The target was an Hpt domain-containing protein from Clostridium scindens.

Target sequence: MSVQEFYESIGVNYTDVLRRLGSEKFIEKYLKKMLDDGNYDILRQAVEKGDFPEAFRASHTLKGICLNLGLSTLSESSSMLTEELRDDPDGKKVRELFAKVEDDYKNITEGIRNILL

Starting nanobody, numbered sequentially along the chain: EVQLVESGGGLVQPGGSLRLSCAASGFTSSLDYMAWFRQAPGKEREFVAESFYAFGPDYGASVVGRFTMSRDDSKNTVYLQMNSLRAEDTAVYYCAANGRGGFPVNLKYWGQGTLVTVSS

Predicted structure:
């Protein structure tokens, strides 16, 4: 799967991402580095334990990574979770929003693994 | 106006260490991408290290394992810790940066450079 096909699969115009990020080589490099990023696992464990301050920090960082890489699906779901975690979080709502983040993360990382280099 | 000011260069013997600093000022948005480059006399500019948002730093092959890049966002400063220095590390070291979403084909902001000389 090409980098362009990956972005199209998540509803993102690749020409816009390429214009902003400068080169396909740079984009591919940092998409791969996202596979090694630990913030999703930190977030998952923090939500499981009910450690909402730690969940906020991980969710906020994951959101920023996705914004920088144009990963709109995961940036949107992580943003919604970040806002619930920001002040006086409701544990049931946190778990519901995390389920969407989890689905988007699995889809994004599977797509990144399928990019031909 | 964004300014990057490098400091910490100097003369050091082989096997020695130096810590370079790059202080950033005058920016209106975060500087999500920052990097170190170097240029030895008569050579093309060489990539040394980079840091992009929350990703861990990456290094050029000639310096990996010897140099460590770090950031202190409270001071808007990046550092380059250079250990086990060699004569071939002699160069002018430049700090460079872009803001959020601006990336690295033509880095927008550059410092003036700081000279590192490794000589016995």
């Amino acid at each position: 799967m090409s980098v362009q096909e990956f972005y199209e699969s998540i509803g993102v115009n690749y020409t816009d991402v390429l214009r902003r990020l400068g080169s396909e080589k740079f984009i591919e490099k940092y998409l791969k580095k996202m596979l090694d990023d630990g913030n999703y696992d930190i977030l998952r464990q923090a939500v499981e334990k009910g450690d909402f301050p730690e969940a906020f920090r991980a969710s906020h960082t994951l959101k920023g990574i996705c914004l920088n890489l144009g990963l709109s699906t995961l940036s949107e779901s992580s943003s919604m979770l970040t806002e619930e975690l920001r002040d006086d979080p409701d544990g049931k709502k946190v778990r519901e929003l995390f389920a969407k983040v989890e689905d988007d993360y699995k889809n994004i990382t599977e797509g990144i693994r399928n990019i031909l280099l | 106006e964004v300014q990057l000011v490098e400091s910490g260069g100097g003369l050091v013997q082989p096997g020695g260490s130096l810590r370079l600093s790059c202080a950033a000022s005058g920016f209106t948005s975060s500087l999500d991408y920052m990097a170190w480059f170097r240029q030895a006399p008569g050579k093309e500019r060489e990539f040394v290290a980079e840091s992009f948002y929350a990703f861990g730093p990456d290094y050029g092959a000639s310096v990996v394992g010897r140099f460590t890049m770090s950031r202190d966002d409270s001071k808007n400063t990046v550092y380059l810790q250079m250990n086990s220095l060699r004569a071939e590390d002699t160069a002018v070291y430049y700090c460079a940066a872009n803001g959020r979403g601006g990336f690295p084909v033509n880095l927008k902001y550059w410092g003036q450079g700081t000279l590192v000389t490794v000589s016995s």

All structures and binding changes were computed from predicted interfaces, not measured.

The first mutant made three swaps in the nanobody's CDR2: Y53S, F55L and D58K. Y53 had rested on target G64 and I65, F55 on target Y30, K33 and I65, and D58 had formed salt bridges with target K29 and K33. The mutant was predicted to bind far worse than the start, which remained the reference. No reliable pose emerged, but a lysine facing two target lysines probably caused repulsion.

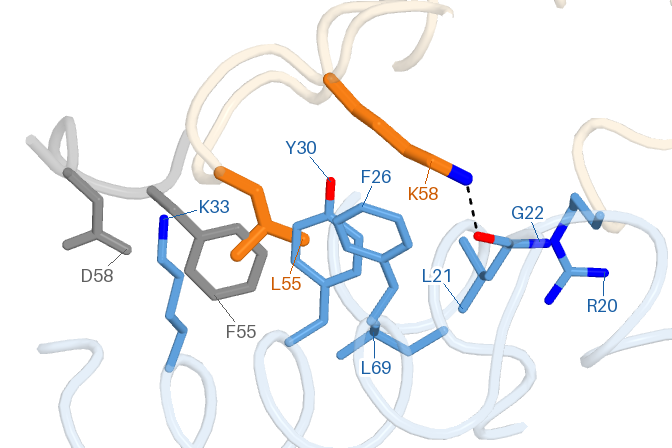
F55L and D58K near target F26, Y30 and K33, with old side chains gray, new ones orange and target residues blue. Each close-up shows one of several predicted models, with close polar atoms joined by dashes; some don't hold up in repeat predictions, and the text doesn't count them.

F55Y was then paired with D58K, altering the ring against target Y30, K33 and I65 and the same salt-bridging acid. Predicted affinity fell sharply. The complex could not be modelled with confidence, and either the added hydroxyl or the reversed charge may have been responsible.

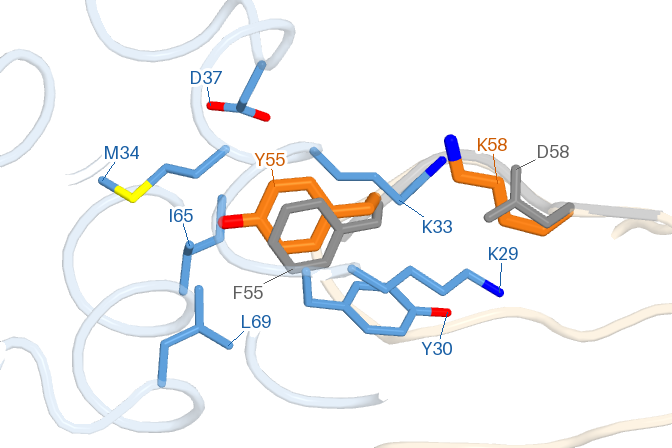
F55Y and D58K laid onto the earlier pose, near target K29, Y30 and K33.

The next mutant combined D32A in CDR1 with G101K and P104G in CDR3. D32 had grazed target N68, G101 had brushed target R20, L21 and N68, and P104 had leaned on target F26. It ranked higher and became the reference. A32 still only grazed N68, K101 and G104 made no lasting contact, and binder E50 lost its hydrogen bond to target Y30. These contacts did not explain the gain, though replacing proline may have let the loop relax.

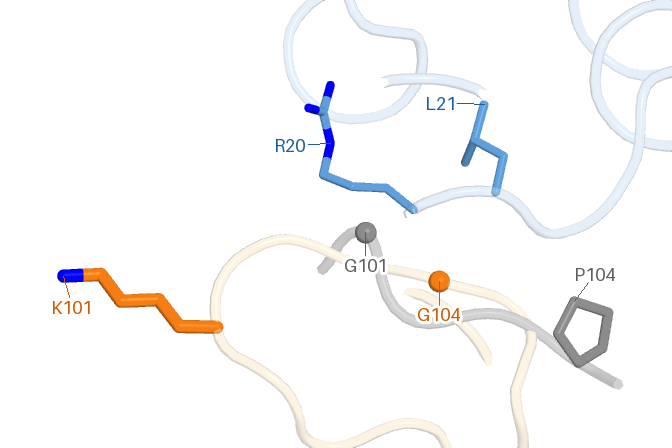
P104G and G101K near target R20 and L21, with the old binder laid onto the new pose.

F52V, Y53Q and F103M replaced three aromatics. F52 had sat against target F26, Y30 and N68, Y53 against target G64, I65 and N68, and F103 against target L21. This was a much poorer predicted binder. Its placement was uncertain, plausibly because so much flat packing surface disappeared at once.

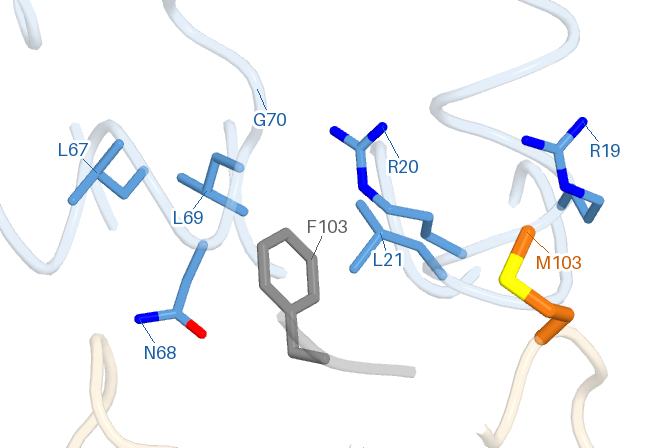
F103M laid onto the earlier pose, near target R20, L21 and N68.

Y53W enlarged the ring lying over target G64, I65 and N68. The swap was predicted to diminish binding. Tryptophan met the same residues, so the contacts offered no clear cause, although the larger ring may have fitted the helix less neatly.

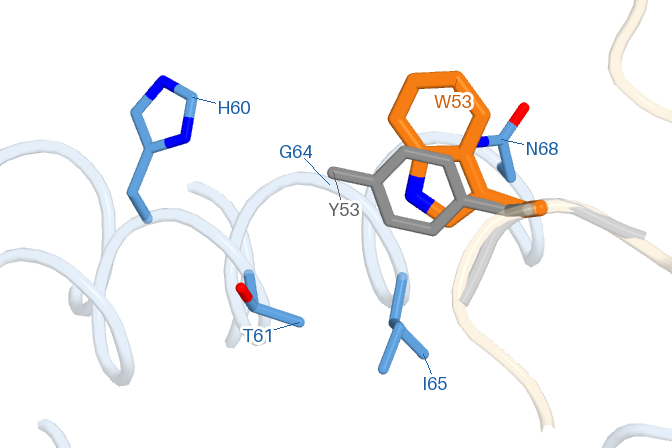
Y53W beside target G64, I65 and N68.

V105I lengthened a CDR3 side chain that had no persistent contact with the target. Predicted affinity was essentially unchanged, and the swap was not kept. Isoleucine made no stable contact either, presumably still falling short of the surface.

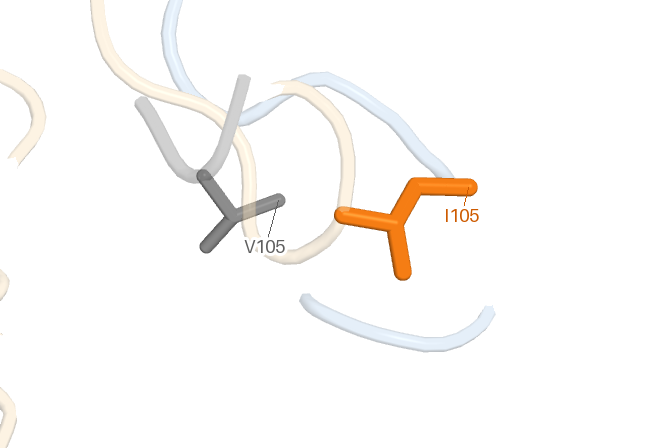
V105I, with the old binder laid onto the new pose and no target residue close enough to draw.

F52I exchanged the ring against target F26, Y30 and N68 for a branched aliphatic chain. The mutant ranked far lower. No dependable pose was found, suggesting that hydrophobicity alone was insufficient and that the two target aromatics favored a ring as their partner.

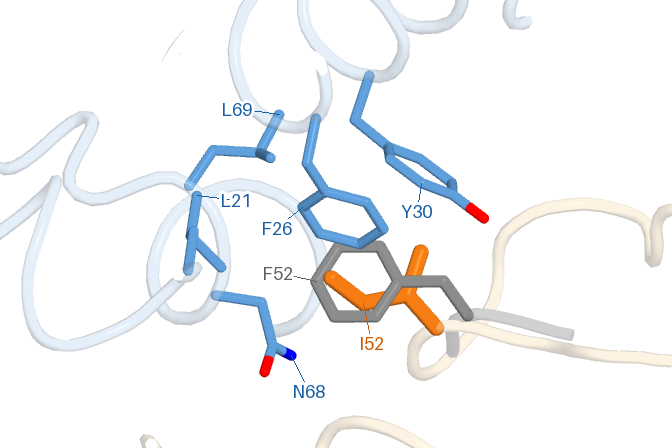
F52I among target F26, Y30 and N68.

V105W put a large aromatic in place of the valine that had stayed clear of the target. It was predicted to boost binding and was carried into the reference. W105 lay against target K25, F26 and K29, while binder G104 gained a backbone-to-backbone hydrogen bond with target L21 and binder F103 lost its packing there. The indole probably reached nonpolar surface on F26 and the lysine stems that valine and isoleucine could not.

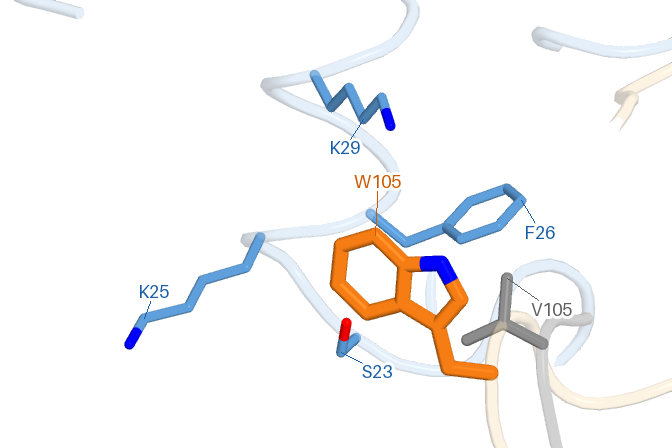
V105W near target K25, F26 and K29, with the old binder laid onto the new pose.

F52I, G104D and W105Y came together. F52 had contacted target F26, Y30 and N68, G104 had bonded to the target L21 backbone, and W105 had covered target K25, F26 and K29. Predicted affinity dropped steeply. The binding mode was unresolved, as with F52I alone, so little could be inferred about the other two swaps.

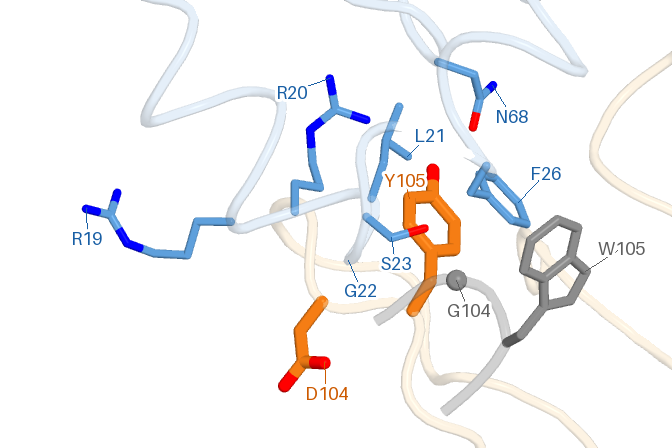
W105Y and G104D laid onto the earlier pose, near target L21, G22 and F26.

G104Y added a bulky side chain where glycine had hydrogen-bonded to the backbone of target L21. This mutant was predicted to bind much worse. The bond vanished, Y104 settled on target R19, and binder W105 shifted from target K25 and K29 toward L21. Glycine's small size or flexibility likely let the loop sit close and hold the tryptophan in place.

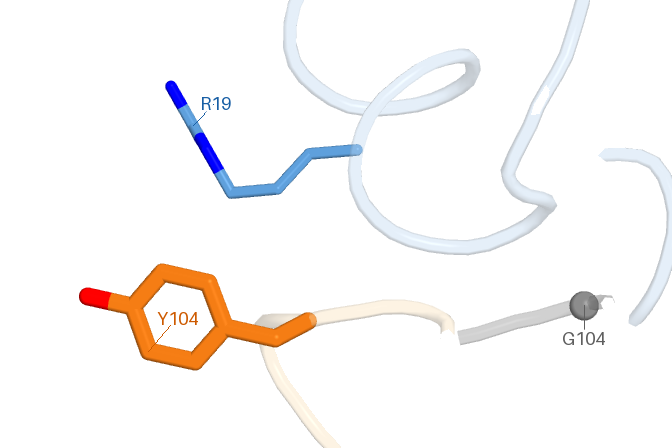
G104Y beside target R19, with the old binder laid onto the new pose.

E50D, Y53F and F55D reworked CDR2. E50 had formed a salt bridge with target K29, Y53 had covered target G64, I65 and N68, and F55 had nestled among target Y30, K33, I65 and L69. The combination ranked far below the reference. It gave no trustworthy pose. A charge in F55's largely nonpolar site was a likely cause, though the shorter acid at 50 or the missing hydroxyl at 53 could have contributed.

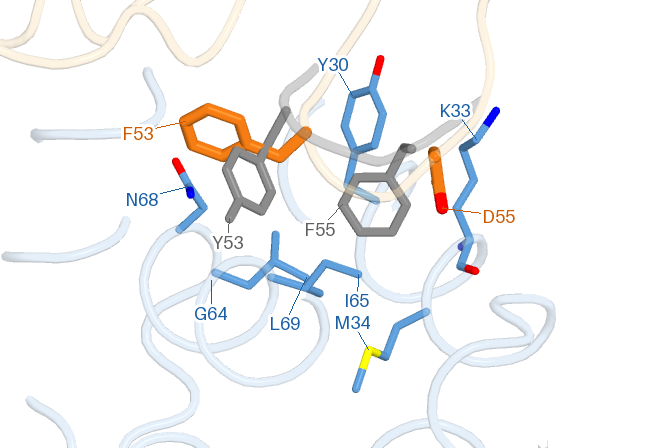
F55D and Y53F laid onto the earlier pose, near target Y30, I65 and L69.

Another mutant carried Y53N, A54V and W105Q. Y53 had touched target G64, I65 and N68, A54 target I65, and W105 target K25, F26 and K29. It was a far poorer predicted binder. N53 hydrogen-bonded to target N68 and the G64 backbone, and both N53 and V54 met I65, but Q105 only skimmed the surface. Binder G56 and G104 also lost their backbone hydrogen bonds to target K33 and L21, respectively. The new contacts apparently could not offset the losses.

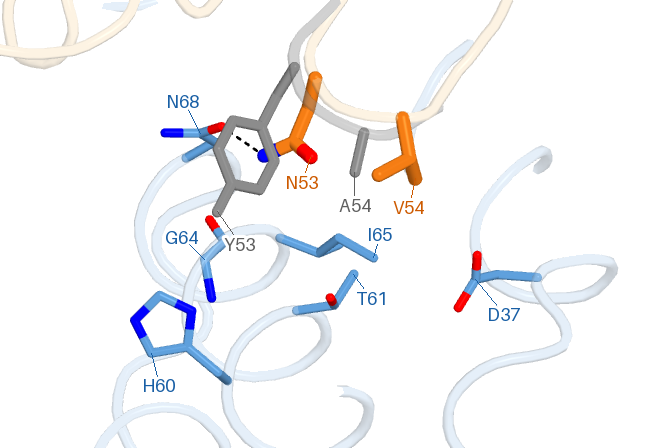
Y53N and A54V near target G64, I65 and N68.

Y33L and G102A changed a CDR1 ring resting on target F26 and a CDR3 glycine lightly touching target R20 and L21. Together they were predicted to diminish binding greatly. L33 still met F26 and A102 brushed R20, while binder G56 lost its bond to target K33 and binder E50 regained one to target Y30. These modest shifts left the large drop unexplained, though lost aromatic packing or a stiffer loop might have mattered.

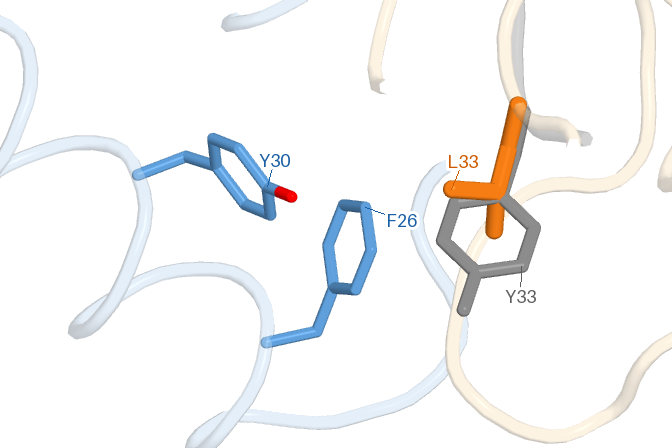
Y33L beside target F26 and Y30.

G56S, F103L and W105V followed. The G56 backbone had bonded to target K33, F103 had skimmed target R19 through G22, and W105 had lain on target K25, F26 and K29. Predicted affinity fell. S56 added a side-chain bond to K33 and L103 engaged target L21 and F26, but V105 reached only target G22. Losing the indole probably outweighed the additions.

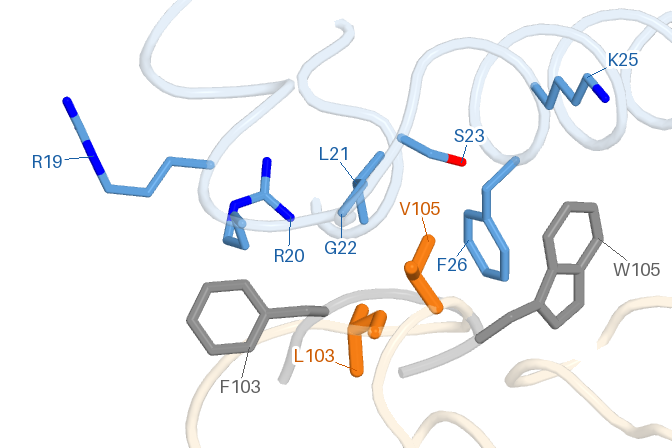
W105V and F103L near target L21, G22 and F26.

F52K, Y53S and G104V altered the ring on target F26, Y30 and N68, the ring on target G64, I65 and N68, and the glycine bonded to target L21. The mutant was predicted to bind far worse. It could not be placed reliably. A charge among aromatics, reduced packing and a crowded loop were all plausible causes.

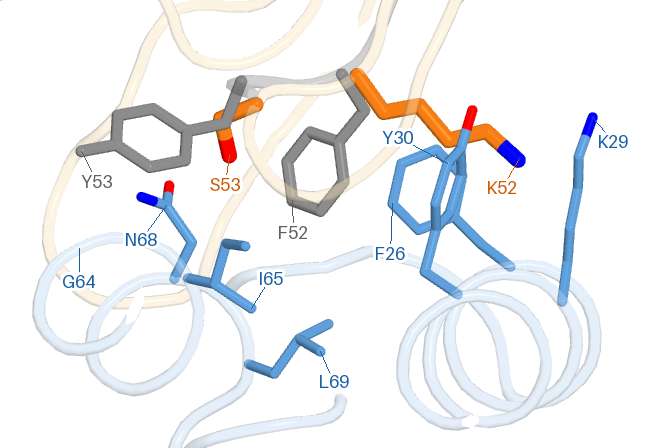
F52K and Y53S laid onto the earlier pose, near target F26, Y30 and I65.

F55Y, now alone, added a hydroxyl to the ring surrounded by target Y30, K33, I65 and L69. It ranked much lower. No convincing complex was predicted, suggesting that this site had no room or bonding partner for a polar tip. This swap could also have sufficed for the earlier drop alongside D58K.

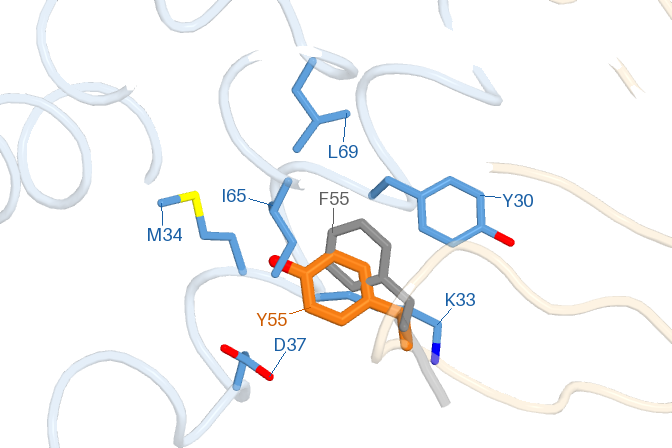
F55Y among target Y30, K33, M34, I65 and L69.

A54G and F103I removed a methyl group touching target I65 and replaced the ring that only grazed target R19 through G22. Predicted affinity rose, making this mutant the reference. I103 packed against target R20, L21, F26 and N68 and formed a backbone-to-backbone hydrogen bond with R20, while the G54 backbone bonded to target N39. Binder F52 and F55 gained target L69 and M34, respectively, binder Y53 traded target I65 and N68 for T61, and binder G56 lost its bond to target K33. Both loops seemed to seat more closely, but neither swap could be credited alone.

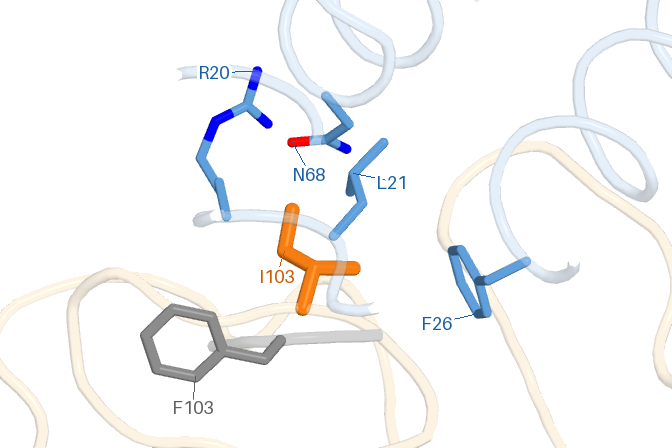
F103I near target R20, L21, F26 and N68, with the old binder laid onto the new pose.

W105M substituted a flexible chain for the indole on target K25, F26 and K29. The result was a poorer predicted binder. M105 lay against target S23 instead, suggesting that a broad ring was needed to span the original patch.

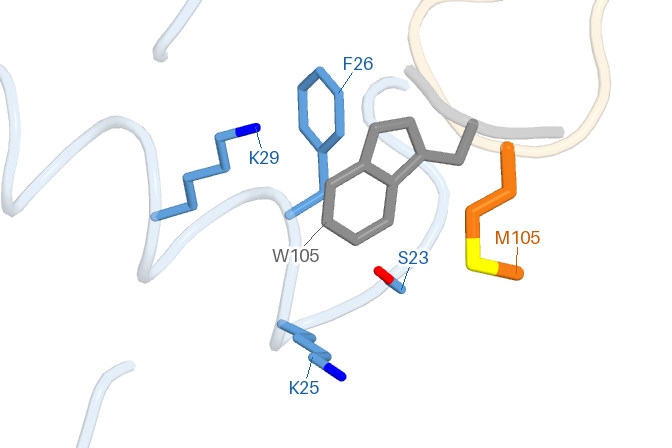
W105M near target S23, K25, F26 and K29.

The best design carried D32A, A54G, G101K, F103I, P104G and V105W. It had a confidently modelled interface and was predicted to bind far better than the start.

Final sequence: EVQLVESGGGLVQPGGSLRLSCAASGFTSSLAYMAWFRQAPGKEREFVAESFYGFGPDYGASVVGRFTMSRDDSKNTVYLQMNSLRAEDTAVYYCAANGRKGIGWNLKYWGQGTLVTVSS

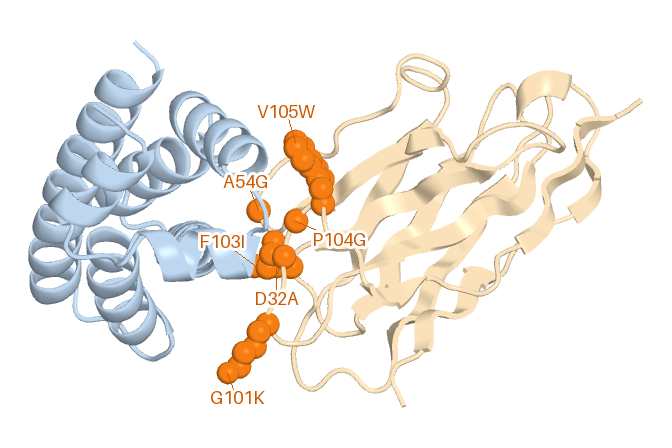
The final complex, with the target pale blue, the binder pale orange and side chains that differ from the start as orange spheres.

Overall, the predictions favored phenylalanine at binder positions 52 and 55, covering the largely nonpolar surface of target F26, Y30, M34, I65 and L69. Around this core, the best design kept Y33 on target F26, Y53 on target T61 and G64, and the acids E50 and D58 facing target K29, with D58 also reaching K33. In CDR3, the predictions favored tryptophan at 105 across target K25, F26 and K29, with glycine at 104. Binder G54 and I103 were favored as a pair, each making a backbone hydrogen bond. The clearest things to avoid were an aliphatic residue at 52, tryptophan at 53, a hydroxyl on the ring at 55, bulk at 104 and a smaller side chain at 105. Lysine at 58 and leucine at 33 also looked unfavorable, but were tested only alongside other swaps.